Engineer: The target is an SRPBCC family protein from Phenylobacterium sp.: MASAERARWLAMSRQSVETGDLLRNRLPPPRGHSAQGGAAAQRRRYCRLWTGKVGSMSRTVTRAQELEAPEETVFDLLRDPRNIPRWAPNFADMVNLDPASPKYTAAKAGQTFALRLVIAPKARSVDYLREIAPGQEGGAFLRVLPRPGGGSVVVMTVPVPPDGDPENVGEVLRDELDRLAKL

The starting design is a 64-residue minibinder: SSMSVPEKVAALQSATNEELLEAFSEGKFTALLAEAKKDPNVSPETIEALKRVFKKAEDLYLSI

Co-folded model of the target and the binder:
Amino acid sequence: MASAERARWLAMSRQSVETGDLLRNRLPPPRGHSAQGGAAAQRRRYCRLWTGKVGSMSRTVTRAQELEAPEETVFDLLRDPRNIPRWAPNFADMVNLDPASPKYTAAKAGQTFALRLVIAPKARSVDYLREIAPGQEGGAFLRVLPRPGGGSVVVMTVPVPPDGDPENVGEVLRDELDRLAKL
Amino acid sequence: SSMSVPEKVAALQSATNEELLEAFSEGKFTALLAEAKKDPNVSPETIEALKRVFKKAEDLYLSI
């Protein structure tokens, strides 16, 4: 009995154990909704991933890094997620193409997960997405920008989990971007 | 809901690294700490044990 109850509690999401209107009143209000439409529908779907299933992830951290390499070189490196362990081993220390699927399989600390990419070539943006719990996605969101005088700038944004400290997460992002600059 | 705060802390103390990382990502540590602070029957020793396993989970999450 105690072992089964322990297993159920560990598997239960935090949202299912929260009580009442008091906790709901402490949550930040949803960010503003946009009007109907195709572009608005796509942006609304993206916002649902952030606010719906990860509604307790109300914080983000963003860091930027100037690079000597041109935008396209950096973008080509980032769009191949098998490069992630070279600069961001905290996100994934191994990334392989799944032999049973045209998708990537990544690992961190001995735990494997599917890695999904959303790439926008015109904007030179790369989203690295993973499922952190059933129906919940987290990840890292990167964009490569032009740098006056040559080179590029990489901007990286990540959500902070409810138990995470944004300051400590920001230190990890700085270390990762420093590694990226030295590749 | 039938598990006490000390039982929940014990569950986290015996959890695998995978279980700790999932709990951290879902906010179980912050919720449990808030629950513990509201409950006058929870000892200071139990709260300190929770803080230690919370730190362990954070270190796992931030490891490179």

Where does it sit?

Analyst: All structures and binding outcomes here are computed, and none has been measured. The binder spans a target helix bearing Arg6 and Trp9 and a target loop bearing Pro161 and Asp163.

Engineer: Each trial mutates the parent, the best binder so far. What do S2D and A11F do to the strength of the complex?

Analyst: Ser2 hydrogen-bonds to target Glu5, and Ala11 rests against target Arg6 and Trp9. The pair is predicted to weaken the complex. No reliable pose emerges, though phenylalanine may be too bulky here.

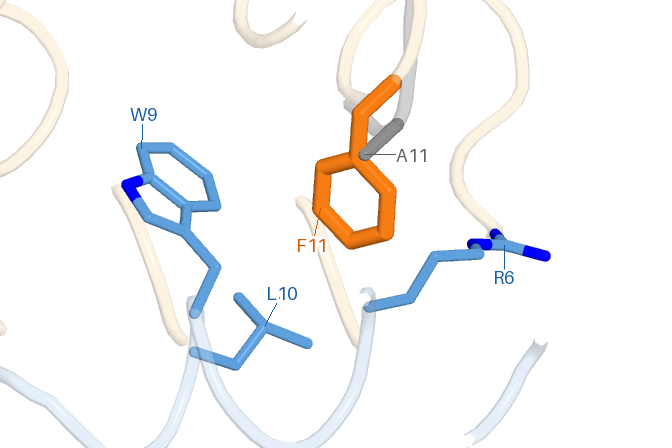
A11F near target Arg6, Trp9 and Leu10, with the old side chain gray, the new orange and target residues blue. Only one of the repeated predictions is pictured each time, with dashes for its possible hydrogen bonds; some don't hold up in repeat predictions, and the text doesn't count them.

Engineer: Would E19Y with I64V leave binding unaffected?

Analyst: Glu19 forms a salt bridge with target Arg6, while Ile64 grazes target Asn90. Predicted binding drops sharply. The pose is uncertain, but losing the charge pair is a plausible cause.

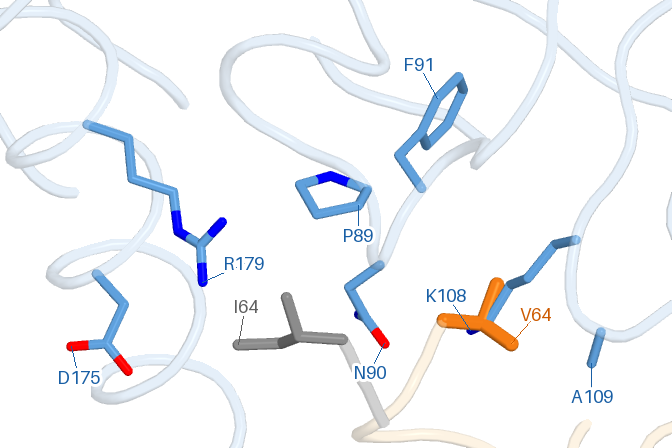
I64V overlaid on the parent's pose, near target Asn90 and Lys108.

Engineer: Explain what E18D and S63G do to binding.

Analyst: Glu18 brushes target Gln111, and Ser63's backbone hydrogen-bonds to target Asn90. The mutations enhance predicted binding and carry forward. Both new residues only skim the target, so contacts don't explain the gain.

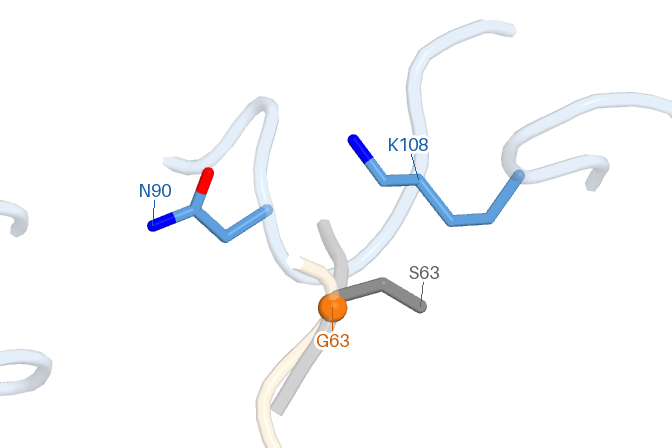
S63G near target Asn90 and Lys108, with the earlier binder overlaid on the variant's pose.

Engineer: Tighter or looser after A11W and F29Y?

Analyst: Ala11 lies against target Arg6 and Trp9, and Phe29 against target Asp163. Looser, by prediction. Tyr29 keeps the old contacts, but the pose shifts, Trp11 meets target Cys47, and the binder's N-terminus releases target Glu5. Tryptophan probably doesn't fit alanine's space.

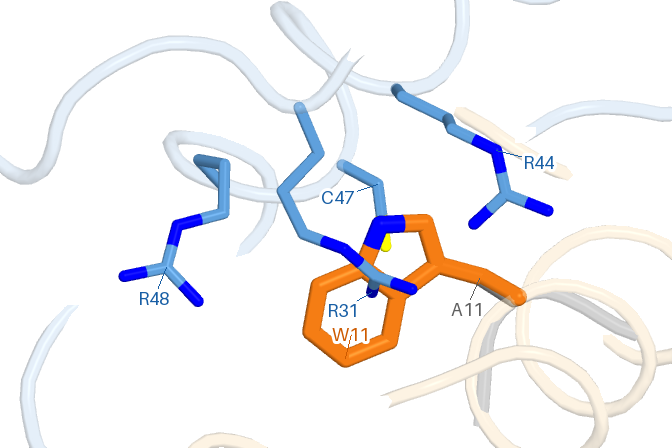
A11W near target Arg44, Cys47 and Arg48, with the parent overlaid on the variant's pose.

Engineer: Give me a call on A23H with L62Y: keep, cut or indifferent?

Analyst: Ala23 scarcely reaches target Asp163, and Leu62 nestles against target Val169 and Val172. Cut; modelled binding is far worse. No dependable pose results, but either larger ring could crowd the interface.

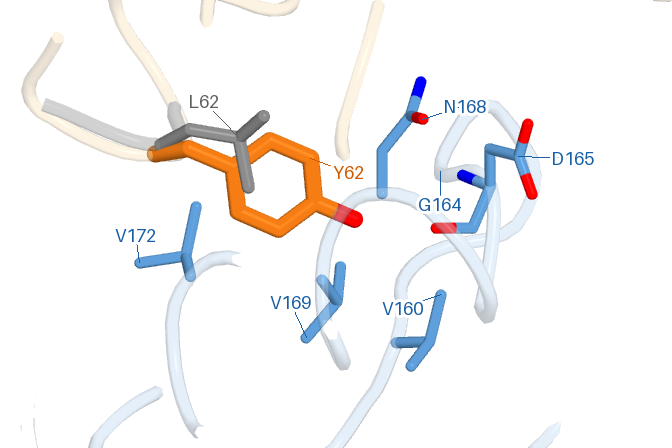
L62Y overlaid on the parent's pose, near target Asn168, Val169 and Val172.

Engineer: What do T30R and Y61I do to the complex?

Analyst: Thr30 hydrogen-bonds to target Asp163 through both side chain and backbone. Tyr61 covers target Pro161 and bonds to the backbone of target Pro159. The mutations are predicted to weaken it. In a shifted pose, Arg30 still engages the loop but nears target Arg59, and Ile61 makes only glancing contacts. Charge repulsion and lost ring packing may both contribute.

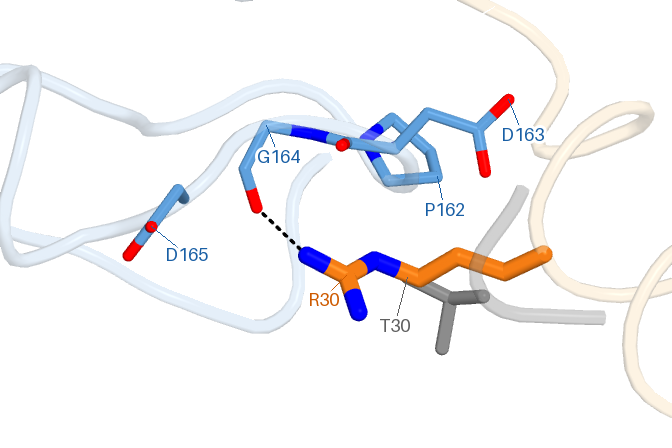
T30R beside target Pro162, Asp163, Gly164 and Asp165.

Engineer: Is it true that S25Q and E26Q would leave binding unaffected?

Analyst: In helix 2, Ser25 has only faint contacts, and Glu26 leans on target Ser13. No, predicted binding rises, and both join the parent. The pose shifts, with Gln25 hydrogen-bonding to target Thr51 and Gln26 adding packing against target Arg14 and a bond to its backbone. Glutamine's reach and ability to donate hydrogen bonds may help.

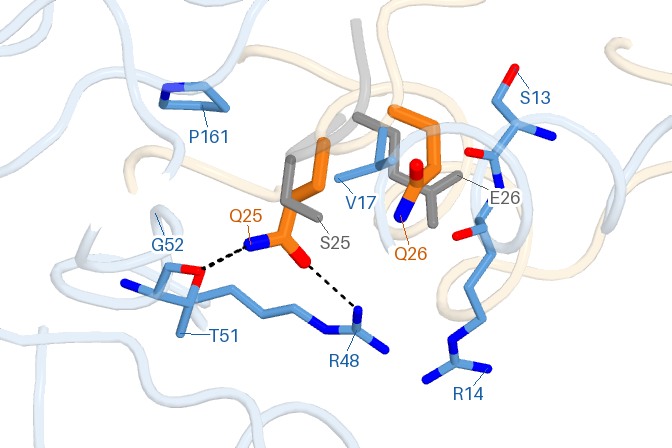
S25Q and E26Q with target Ser13, Arg14 and Thr51.

Engineer: Explain the effect of E22N with A34E.

Analyst: Neither Glu22 nor Ala34 touches the target consistently. The pair enhances computed binding, so both stay. Asn22 hydrogen-bonds to the backbone of target Leu10, while Glu34 finds no lasting partner. The backbones of binder Tyr61 and Gly63 also gain bonds to target Asn90. These bonds may explain the gain, though neither mutation is isolated.

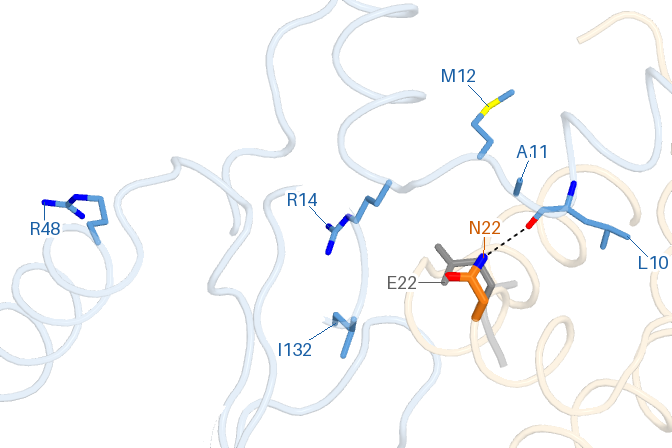
E22N with target Leu10, Ala11 and Met12.

Engineer: Tighter or looser after L21M and Q26I?

Analyst: Leu21 grazes target Gln111, while Gln26 hydrogen-bonds to target Arg14 and Gln136. Looser, in the prediction. Met21 remains peripheral, and Ile26 retains only packing against target Ser13. Losing the amide's bonds is the likely cost.

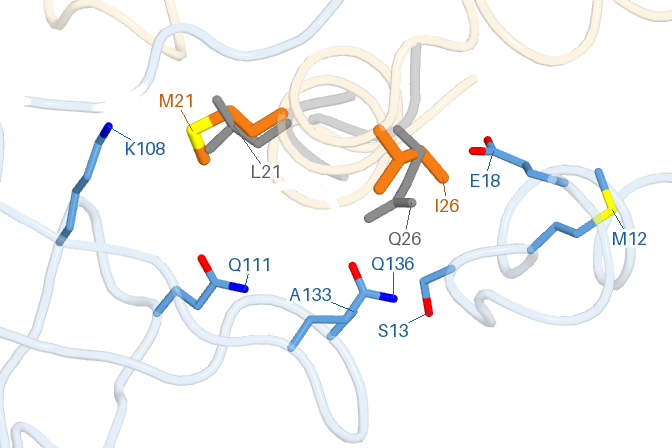
L21M and Q26I with target Ser13, Lys108, Gln111 and Gln136.

Engineer: Keep, cut or indifferent on A11G with F24L?

Analyst: Ala11 contacts target Arg6 and Trp9, and Phe24 lies across target Pro161, Asp163 and Gly164. Cut; expected binding worsens greatly. The pose is unresolved, but both mutations remove packing surface, and glycine may loosen helix 1.

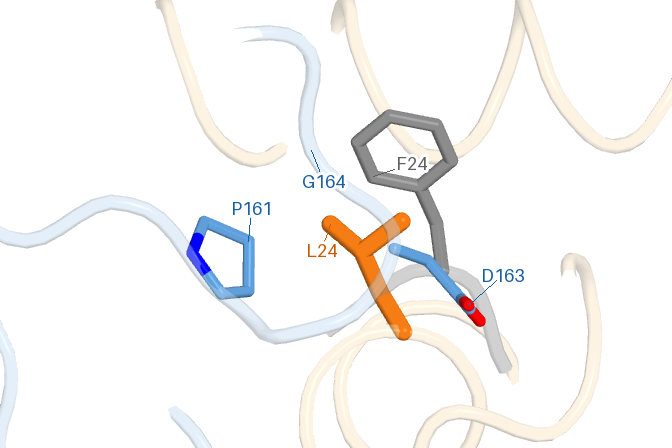
F24L with target Pro161, Asp163 and Gly164.

Engineer: What do K8H and L21M do to the complex's strength?

Analyst: Lys8 lies along target Trp9, and Leu21 brushes target Gln111. They weaken the modelled complex. His8 still meets that tryptophan and Met21 stays marginal, but binder Ala11 and Ser14 lose backbone bonds to target Arg6. Helix 1 may seat less well.

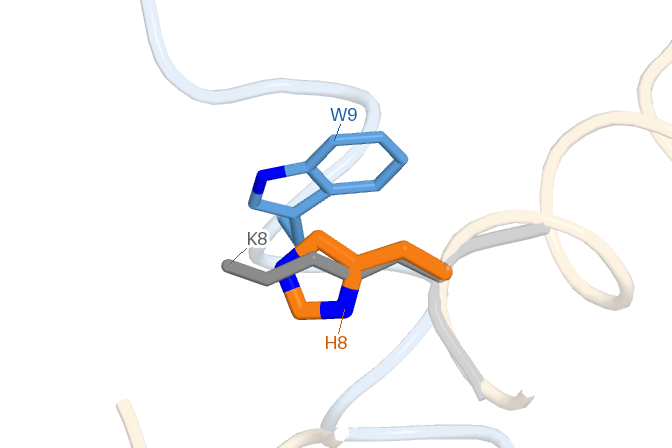
K8H beside target Trp9.

Engineer: Would L12H with G27R leave binding as it is?

Analyst: Leu12 presses on target Trp9, and Gly27, in a loop, skims target Pro162 and Asp163. No, predicted binding falls steeply. Without a trustworthy pose, I can only suspect poorer hydrophobic packing or a turn that needs glycine's flexibility.

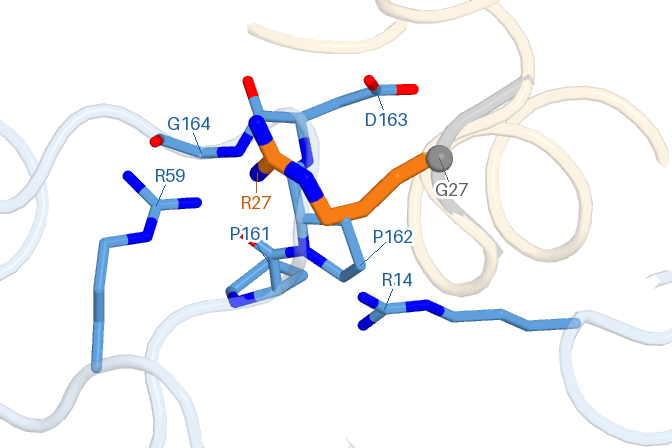
G27R overlaid on the parent's pose, near target Arg14, Arg59 and Asp163.

Engineer: Explain what N22D and Y61K do.

Analyst: Asn22 bonds to the backbone of target Leu10. Tyr61 covers target Pro161, its backbone bonding to target Asn90 and Lys108. The pair severely impairs predicted binding and leaves no clear pose. Aspartate lacks asparagine's side-chain donor and lysine lacks a ring, so either could be responsible.

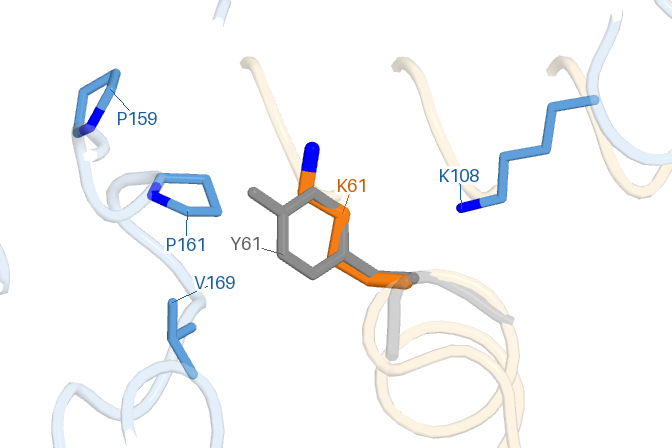
Y61K overlaid on the parent's pose, near target Lys108, Pro159 and Pro161.

Engineer: Tighter or looser after S14W and Q25V?

Analyst: Ser14 holds target Arg6 through side-chain and backbone hydrogen bonds. Gln25 now only grazes target Ile132, Pro161 and Pro162. Much looser, by prediction. The placement is uncertain, but bulky tryptophan could disrupt the bonding around that arginine.

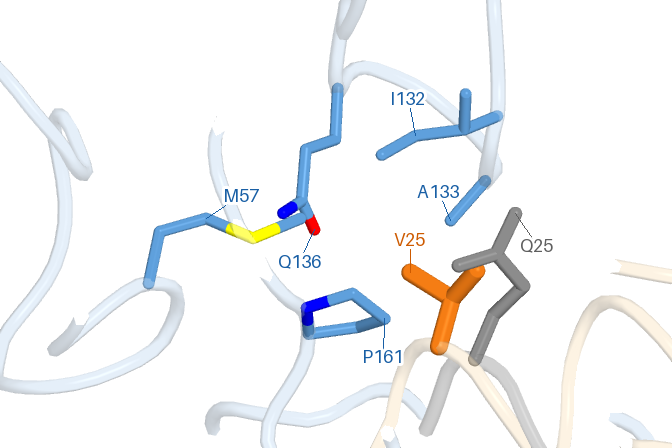
Q25V with target Ile132, Gln136 and Pro161.

Engineer: Your call on A11V with A23S?

Analyst: Ala11 sits against target Arg6 and Trp9, and Ala23 hardly meets target Asp163. Cut; computed binding worsens. Ser23 stays marginal and Val11 adds packing against target Leu10, but binder Ser14 loses its bonds to target Arg6. Even valine may nudge the helices out of alignment.

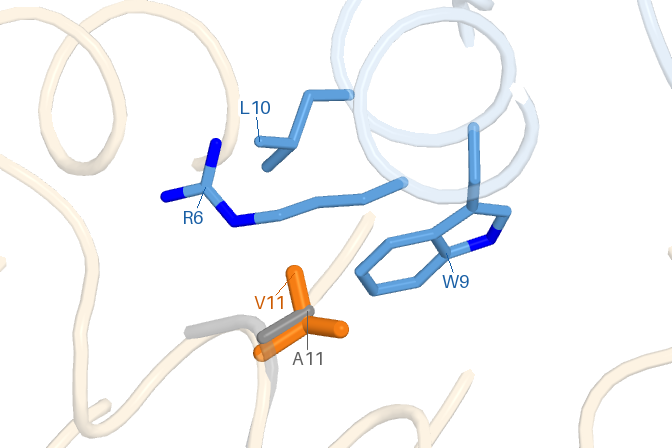
A11V with target Arg6, Trp9 and Leu10.

Engineer: What do F24I and F54N do to the complex?

Analyst: Both phenylalanines rest on target Asp163, and Phe24 also covers target Pro161 and Gly164. They greatly weaken the predicted complex once mutated. Ile24 loses the glycine contact, while Asn54 hydrogen-bonds to the aspartate's backbone. That bond apparently cannot replace broad aromatic packing.

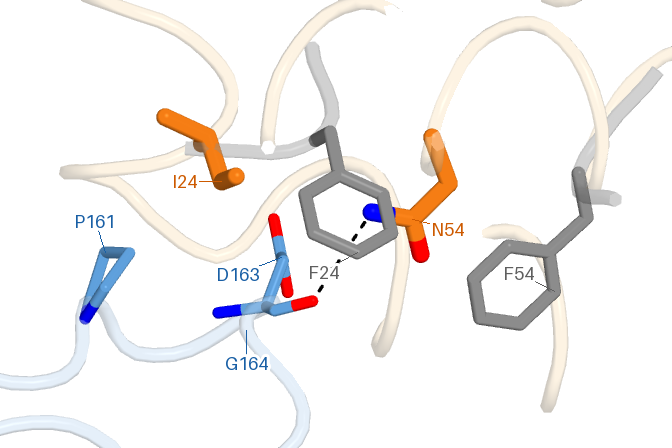
F24I and F54N with target Pro161, Asp163 and Gly164.

Engineer: Which design is best overall?

Analyst: The one carrying E18D, E22N, S25Q, E26Q, A34E and S63G. Its interface is confidently modelled, and its predicted binding is far better than the starting design's: SSMSVPEKVAALQSATNDELLNAFQQGKFTALLEEAKKDPNVSPETIEALKRVFKKAEDLYLGI

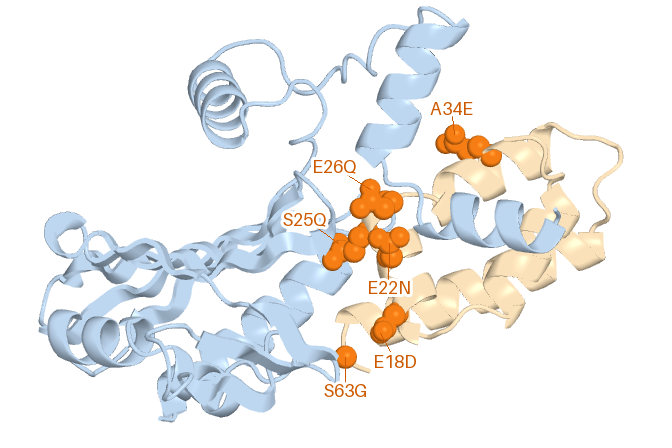
The final complex, with the target pale blue, the binder pale orange and side chains that differ from the start as orange spheres.

Engineer: What does this target want from a binder?

Analyst: The mutations come in pairs, so individual preferences are inferred. Around target Arg6 and Trp9, the predictions favor a binder with small Ala11, hydrogen-bonding Ser14, acidic Glu19, and packing from Lys8 and Leu12. Nearby, they favor neutral amides at binder positions 22 and 26, which bond to the target's backbone.

At the target's Pro161 to Gly164 loop, they favor the binder's aromatic Phe24, Phe54 and Tyr61, with Thr30 and the backbone of residues 28 to 30 holding target Asp163. Binder Leu62 suits the adjacent target valines. The predictions argue against resizing Ala11, trading those rings for nonaromatic side chains, or placing positive charge at binder positions 27, 30 or 61.